Side-chain changes in a minibinder directed at a DNA alkylation repair protein

The target was a DNA alkylation repair protein, or possibly one domain of it, from a Spirochaetales bacterium. Its site was largely helical and combined aromatic and aliphatic surfaces with several basic residues.

Target sequence: MVNRLKALADEGYRQFSQGLILDGKPLLGVRTPPLKAIAKELAKGGEKPPAGGLYHEETLLRGLVIAYLKINEEERLPLVEEFTDEIDNWAVCDLFCGALKSCQSHKELYLPLIRDLIEDDNPYKVRFAVVMLLAYFMEREDLNESLYLFERGVREHYYTEMGIAWGVATAFSHHSAIVKGWLENSPLPSKIKLMAIQKIRDSRRTPEEDREWAANLRKRIRG

Starting sequence of the 65-residue, three-helix binder: MPEELRKKVQEALRRNPHSPRMAVLEIVDLILAYPDLSPEDIKEILQFIKLFAENFGFDDDDDFD

Modelled complex:
Amino acid sequence: MVNRLKALADEGYRQFSQGLILDGKPLLGVRTPPLKAIAKELAKGGEKPPAGGLYHEETLLRGLVIAYLKINEEERLPLVEEFTDEIDNWAVCDLFCGALKSCQSHKELYLPLIRDLIEDDNPYKVRFAVVMLLAYFMEREDLNESLYLFERGVREHYYTEMGIAWGVATAFSHHSAIVKGWLENSPLPSKIKLMAIQKIRDSRRTPEEDREWAANLRKRIRG
Amino acid sequence: MPEELRKKVQEALRRNPHSPRMAVLEIVDLILAYPDLSPEDIKEILQFIKLFAENFGFDDDDDFD
């Protein structure tokens, strides 16, 4: 497998992605679309997820195969839990979460794992929980617990804090009235509130009255 | 592109790994803050946005429609 990945590597892309991915394993420089194509091929053949290795793309490929395998969700969930130990940067985290679309129809199976991981000491396991919540748990029935779990996930790590701010802004786009009240009263640190407010204000989809509300809240937080 | 601007562009992308669109909004503000950018500098920034959208965009509800 490594030789196949090396054959797809592009040095220009490696340099670009090295400026974005600051944690984890060395990059070969394989673009995401061909990597996903390999993962789908392996999953269609019923192949065991490949082992990770020395390179970032080996870890990412392993995660993508786990997400794409045509298996029962009860069989996938232990593989997902095992893979969260291997998440060592934001890109592996987010691309894996985005590929786990089967969660949408199996929310009840994922909730215990998400509740456990939001409390973990590893900031990338917490980011995984946060990104899963914002991706698949934004319906009205999910909202109160998702917002609560965002509060539980708070820790001093850049990618965890940004993940929570992203999650709050996503919840706002789905349920603006509820999230307004919640955000005004939430114990979230001011740093994270300010990041979420900025994402809300920068969204083209946010109505003008909500932009004005966000600007007023920002002013109150800054004092 | 000036090294300080390159770092700020990279930070904007890392800050918005789920939404190339939100990253672009921050980058426009950066471009406006550097009035003497050459056409070469602008091309390099556009290439960063293109590569980011092709490889790191979270396939999610940052819907531009």

All structures and outcomes here were computed rather than measured, and real binding may differ. Each candidate carried mutations in the binder and was compared with the template, the best design up to that point.

1. The first candidate combined R15I, L51A and F64Y. Binder Arg15, in helix 1, touched target Met162 and hydrogen-bonded through its backbone to target Lys199; binder Leu51, in helix 3, lay against target Phe16; and Phe64, in the binder's tail, had no steady partner. The mutant was expected to bind less avidly than the template. The isoleucine met target Tyr158 instead, while the alanine still reached Phe16. The lost hydrogen bond and smaller side chains may have contributed.

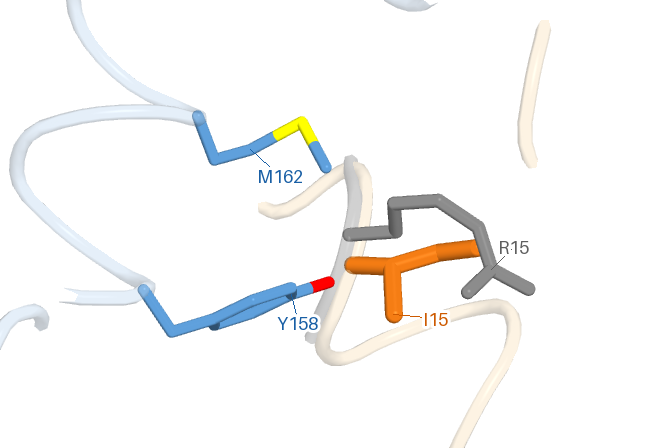
R15I beside target Tyr158 and Met162, with the old side chain gray, the new one orange and target residues blue. Here and below, any dashes link polar atoms that lie close in one sampled model; the text goes by what most predictions agree on, which may be fewer bonds.

2. N55D altered a helix 3 asparagine that touched target Tyr13 and Arg31 and hydrogen-bonded with Thr32. With this mutation, the modelled association seemed to deteriorate. The aspartate added a salt bridge to Arg31 and a hydrogen bond to Tyr13, although binder Phe56 lost target Phe16. The cost of partly burying a charge may have outweighed the new bonds.

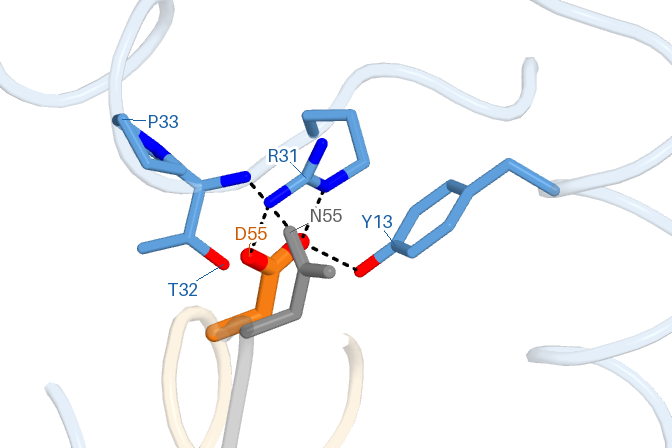
N55D with target Tyr13, Arg31, Thr32 and Pro33.

3. R21E, F52G and N55T came together. Binder Arg21, in helix 2, grazed target Arg204; binder Phe52, in helix 3, rested on target Leu20; and binder Asn55 bonded to target Thr32. With these in place, predicted binding was far weaker than for the template. No reliable pose emerged, so the cause was uncertain, though glycine both removes packing surface and tends to destabilize helices.

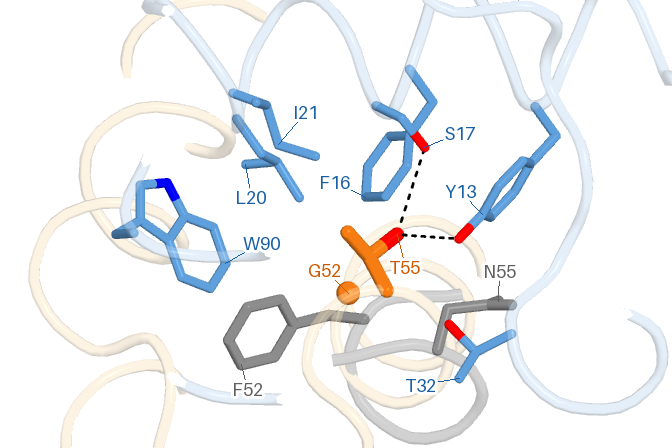
N55T and F52G with target residues including Tyr13, Leu20 and Thr32.

4. The next candidate carried M22K, N55S and F64Y. Binder Met22, in helix 2, touched target Asp202, the asparagine bonded to target Thr32, and the phenylalanine had no steady contact. Following these mutations, the binder was predicted to bind much less tightly. It could not be placed with confidence. As in candidate 3, a short hydroxyl side chain at position 55 was a possible but unisolated cause.

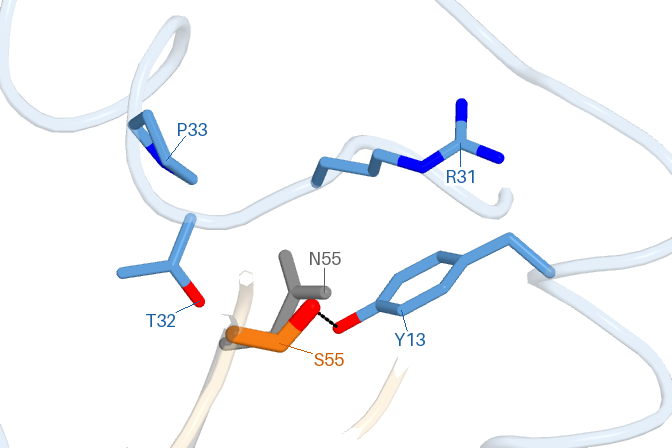
N55S with target Tyr13, Arg31, Thr32 and Pro33.

5. V24I and F56Y accompanied N55D. Binder Val24, in helix 2, lacked a steady partner and Asn55 bonded to target Thr32, while the binder's loop residue Phe56 nestled among target Tyr13, Phe16, Leu20, Ile21, Trp90 and Ala91. The combination was computed to be a likely setback. The aspartate again paired with target Arg31, and the tyrosine hydrogen-bonded to target Tyr13 and Ser17. A hydroxyl may have suited this mostly nonpolar pocket poorly, but N55D alone had also fallen short.

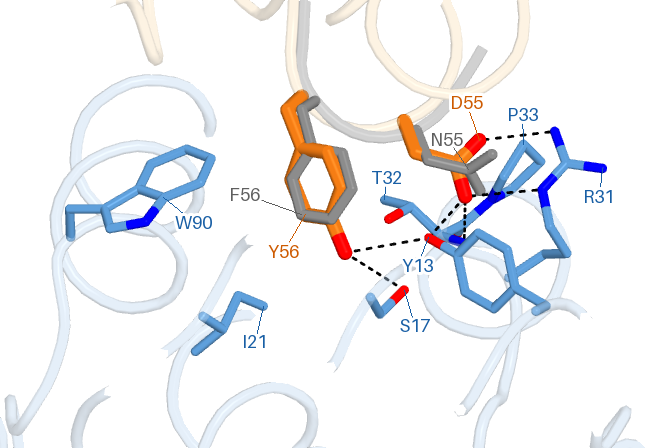
F56Y and N55D with target residues including Tyr13, Ser17, Arg31 and Trp90.

6. F56H changed only that pocket-filling phenylalanine. The mutant was expected to bind less avidly than the template. Histidine retained just the contact with target Trp90, suggesting that a smaller, more polar ring filled the pocket inadequately.

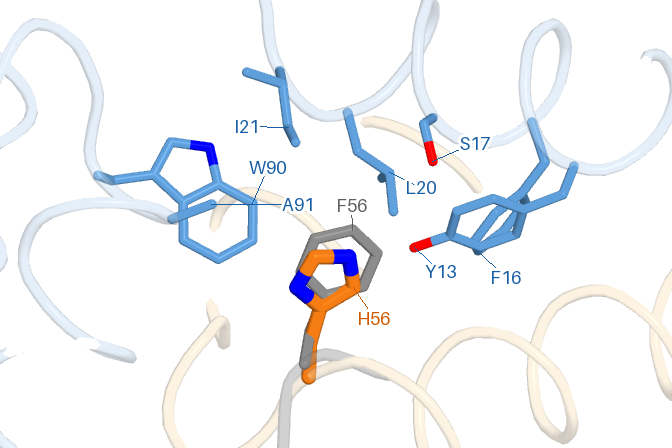
F56H with target residues including Leu20, Ile21, Trp90 and Ala91.

7. L13I, R15E and L51W replaced, respectively, a helix 1 leucine on target Leu20, the arginine at target Met162 and Lys199, and the leucine on target Phe16. The modelled association seemed to worsen. The isoleucine added Phe16 and the tryptophan spread over target Gly12, Tyr13 and Phe16, but the glutamate gave up Met162. Binder Phe52 and Phe56 also lost contacts, so the larger ring may have gained surface at its neighbours' expense.

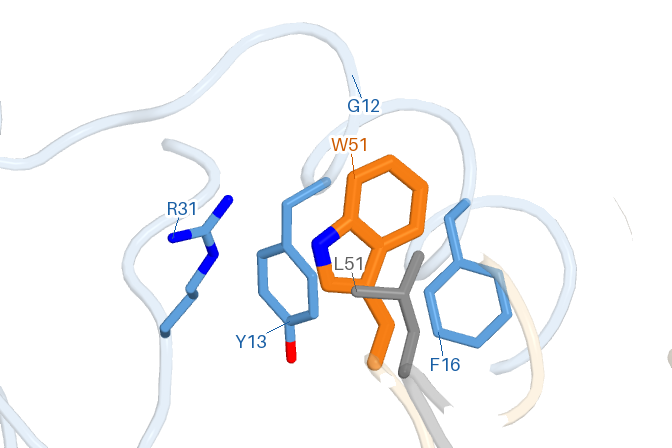
L51W with target Gly12, Tyr13, Phe16 and Arg31.

8. E54L, F58Y and D65S were combined. Binder Glu54, in helix 3, skimmed target Arg31 and Pro33; the binder's loop residue Phe58 occupied a patch including target Val131, Leu134, Ala135 and Trp166; and its terminal Asp65 had no steady partner. With these in place, predicted binding was weaker than for the template. The leucine and serine made only glancing contacts, and the tyrosine left the patch, which binder Phe64 partly took over. That exchange suggested a surface better suited to a ring without a hydroxyl.

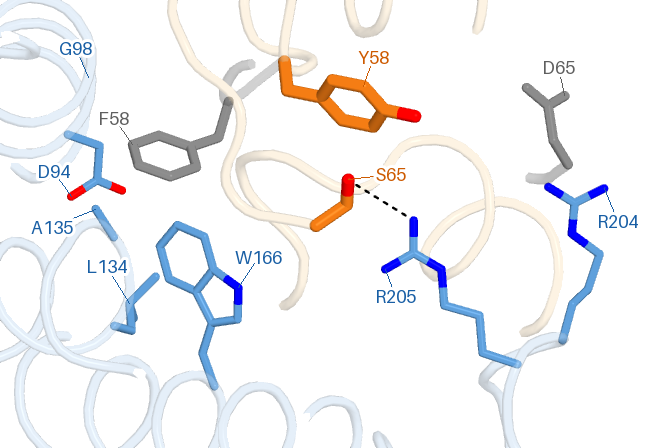
F58Y and D65S with target residues including Leu134, Ala135, Trp166 and Arg205.

9. L13K, L51W and D61L replaced the leucines on target Leu20 and Phe16 and a tail aspartate with no lasting contact. Following these mutations, the binder was predicted to bind far less tightly. No dependable pose was available to explain this, although a charged lysine against nonpolar Leu20 was a plausible liability.

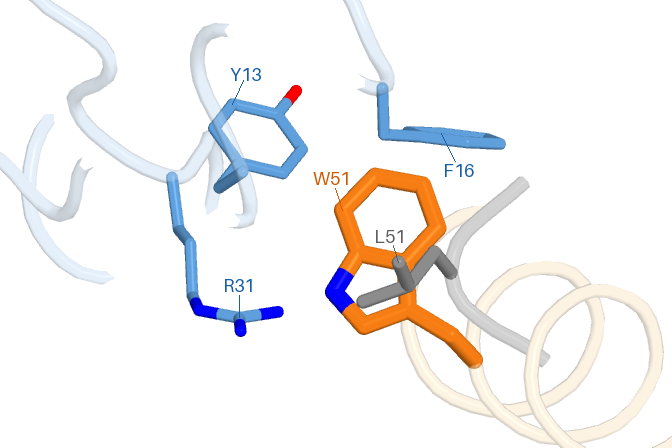
L51W, with the variant laid onto the earlier design's pose, beside target Tyr13, Phe16 and Arg31.

10. F48W enlarged a helix 3 ring that lay against target Phe16. It was computed to be a likely improvement, and this candidate replaced the starting design as the template. The tryptophan kept the same partner, while a few contacts elsewhere loosened. The contacts alone did not explain the gain, though the broader indole may have covered Phe16 more fully.

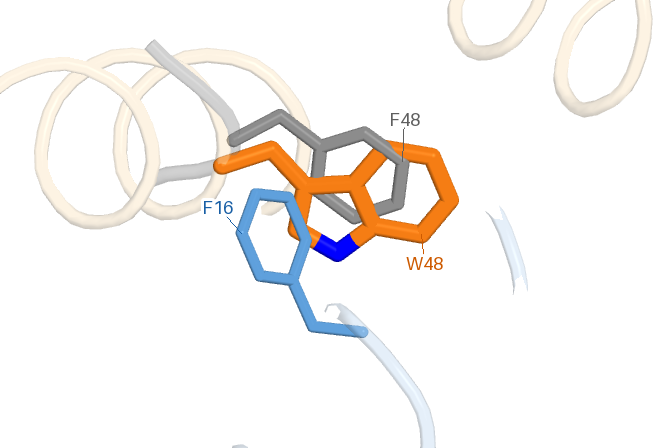
F48W beside target Phe16.

11. Q10H, L51W and N55D were introduced together. Binder Gln10, in helix 1, brushed target Gly19 and Leu20, the leucine met target Phe16, and the asparagine met target Tyr13, Arg31 and Thr32. The mutant was expected to bind more avidly and became the template. The histidine hydrogen-bonded to the backbone of Phe16, the tryptophan covered target Gly12, Tyr13, Phe16 and Arg31, and the aspartate added its bonds to Tyr13 and Arg31. Because L51W and N55D had appeared in poorer candidates, any benefit from them probably depended on each other or on binder His10 or Trp48.

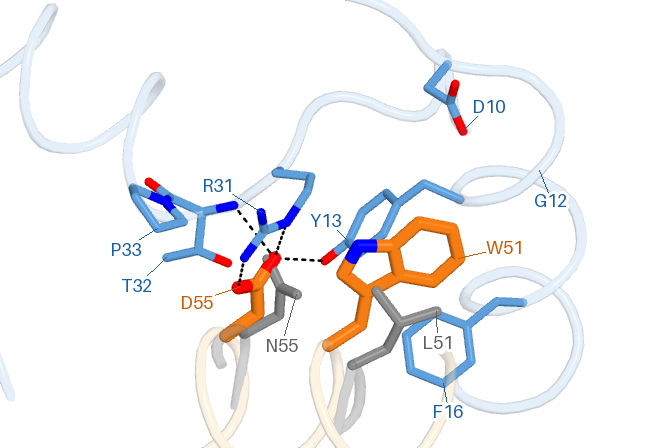
N55D and L51W with target residues including Tyr13, Phe16, Arg31 and Thr32.

12. M22T, F52V and D55E altered the methionine on target Asp202, the phenylalanine on target Phe16 and Leu20, and the aspartate paired with target Arg31. The modelled association seemed to deteriorate sharply. The threonine scarcely reached Asp202, the valine lost Leu20, and the glutamate kept hydrogen bonds but no salt bridge. Reduced packing and an overlong acidic side chain could each have contributed.

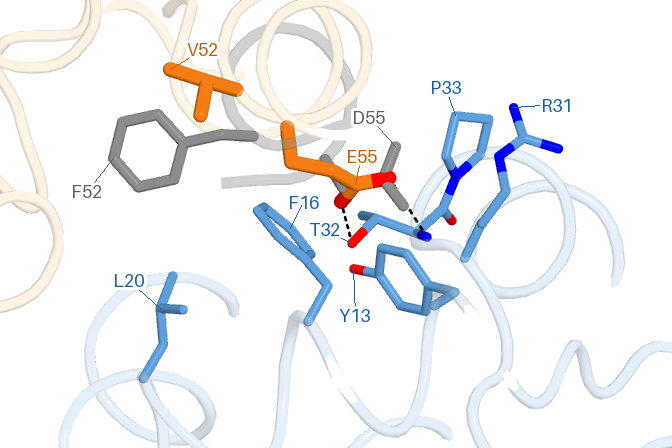
D55E and F52V with target residues including Phe16, Leu20, Arg31 and Thr32.

13. L13I came with P17I and H18D, both in the loop after helix 1. The leucine touched target Phe16 and Leu20, the proline touched target Trp90, and the histidine lay on target Trp166 while hydrogen-bonding to Lys199. With these in place, predicted binding was stronger, and all three entered the template. Binder Ile13 kept Leu20, binder Ile17 reached target Tyr159 and Met162 as well as Trp90, and binder Asp18 formed a salt bridge with Lys199. Wider nonpolar contact and charge pairing were plausible, inseparable explanations.

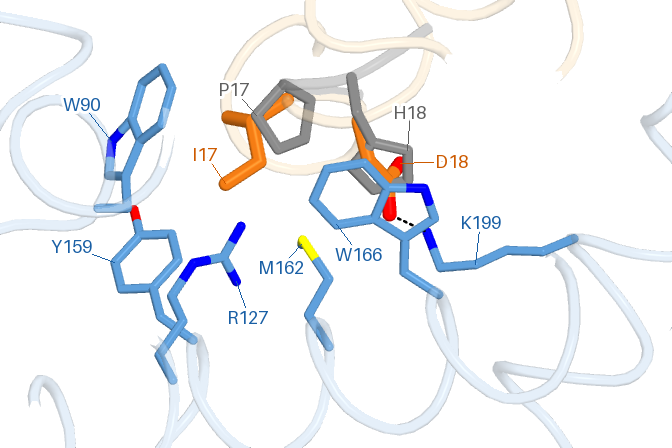
H18D and P17I with target residues including Trp90, Tyr159, Met162 and Lys199.

14. W48Y, F58P and D61G replaced the tryptophan on target Phe16, the phenylalanine in the patch around target Leu134 and Trp166, and an aspartate grazing target Arg205. Following these mutations, the binder was predicted to bind about as tightly as the template, which was retained. The tyrosine kept Phe16, whereas the proline and glycine made no steady contact. A new hydrogen bond from binder Arg6 to target Gln15 may have compensated, or the vacated patch may have mattered less than its contacts implied.

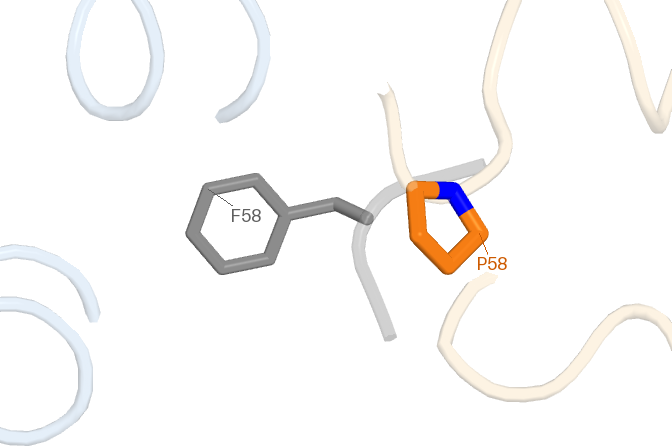
F58P, with the old binder laid onto the new pose.

15. W51L, F52Y and F64E changed the tryptophan spanning target Gly12, Tyr13, Phe16 and Arg31, the adjacent phenylalanine on Phe16, and the tail phenylalanine brushing target Arg205. The set was computed to be a likely setback. The leucine lost Gly12, the tyrosine only skimmed target Phe16 and Leu20, and the glutamate grazed target Lys40. Thinner packing along binder helix 3 was a reasonable explanation.

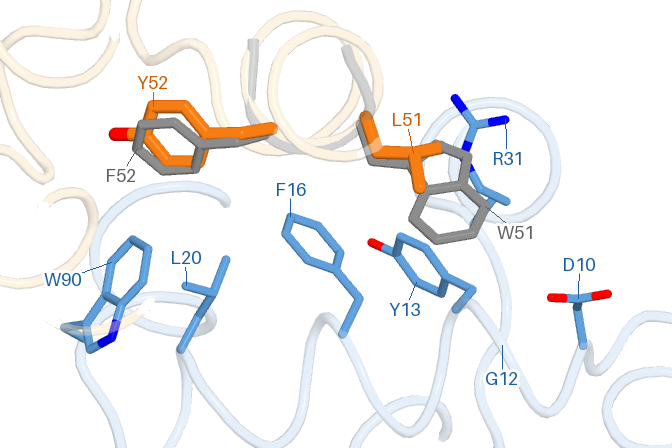
W51L and F52Y with target residues including Gly12, Tyr13, Phe16 and Leu20.

Candidate 13 was the best design overall. It carried Q10H, L13I, P17I, H18D, F48W, L51W and N55D, had a confidently modelled interface, and was predicted to bind far better than the starting design.

Final sequence: MPEELRKKVHEAIRRNIDSPRMAVLEIVDLILAYPDLSPEDIKEILQWIKWFAEDFGFDDDDDFD

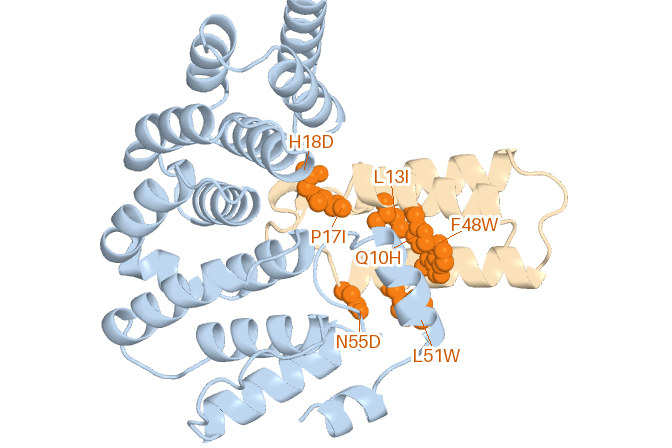
The final complex, with the target pale blue, the binder pale orange and side chains that differ from the start as orange spheres.

The predictions favored broad aromatic cover around target Phe16, supplied by binder Trp48, Trp51 and Phe52, with binder Phe56 in the pocket by target Ile21 and Trp90. Along helix 1, the preferred design kept position 13 aliphatic against target Leu20, while its His10 and Arg14 bonded to the target backbone. It also placed Ile17 against target Trp90, Tyr159 and Met162, and short acidic side chains at positions 18 and 55 opposite target Lys199 and Arg31, respectively. Only F48W was favored in isolation, and N55D was unfavorable alone. The predictions argued against histidine at binder position 56 and, less certainly because other mutations were present, against tyrosine there, lysine at 13, replacement of Met22 or Phe52, and serine, threonine or glutamate at 55. Binder Phe58, despite its extensive contacts, appeared dispensable in at least one combination.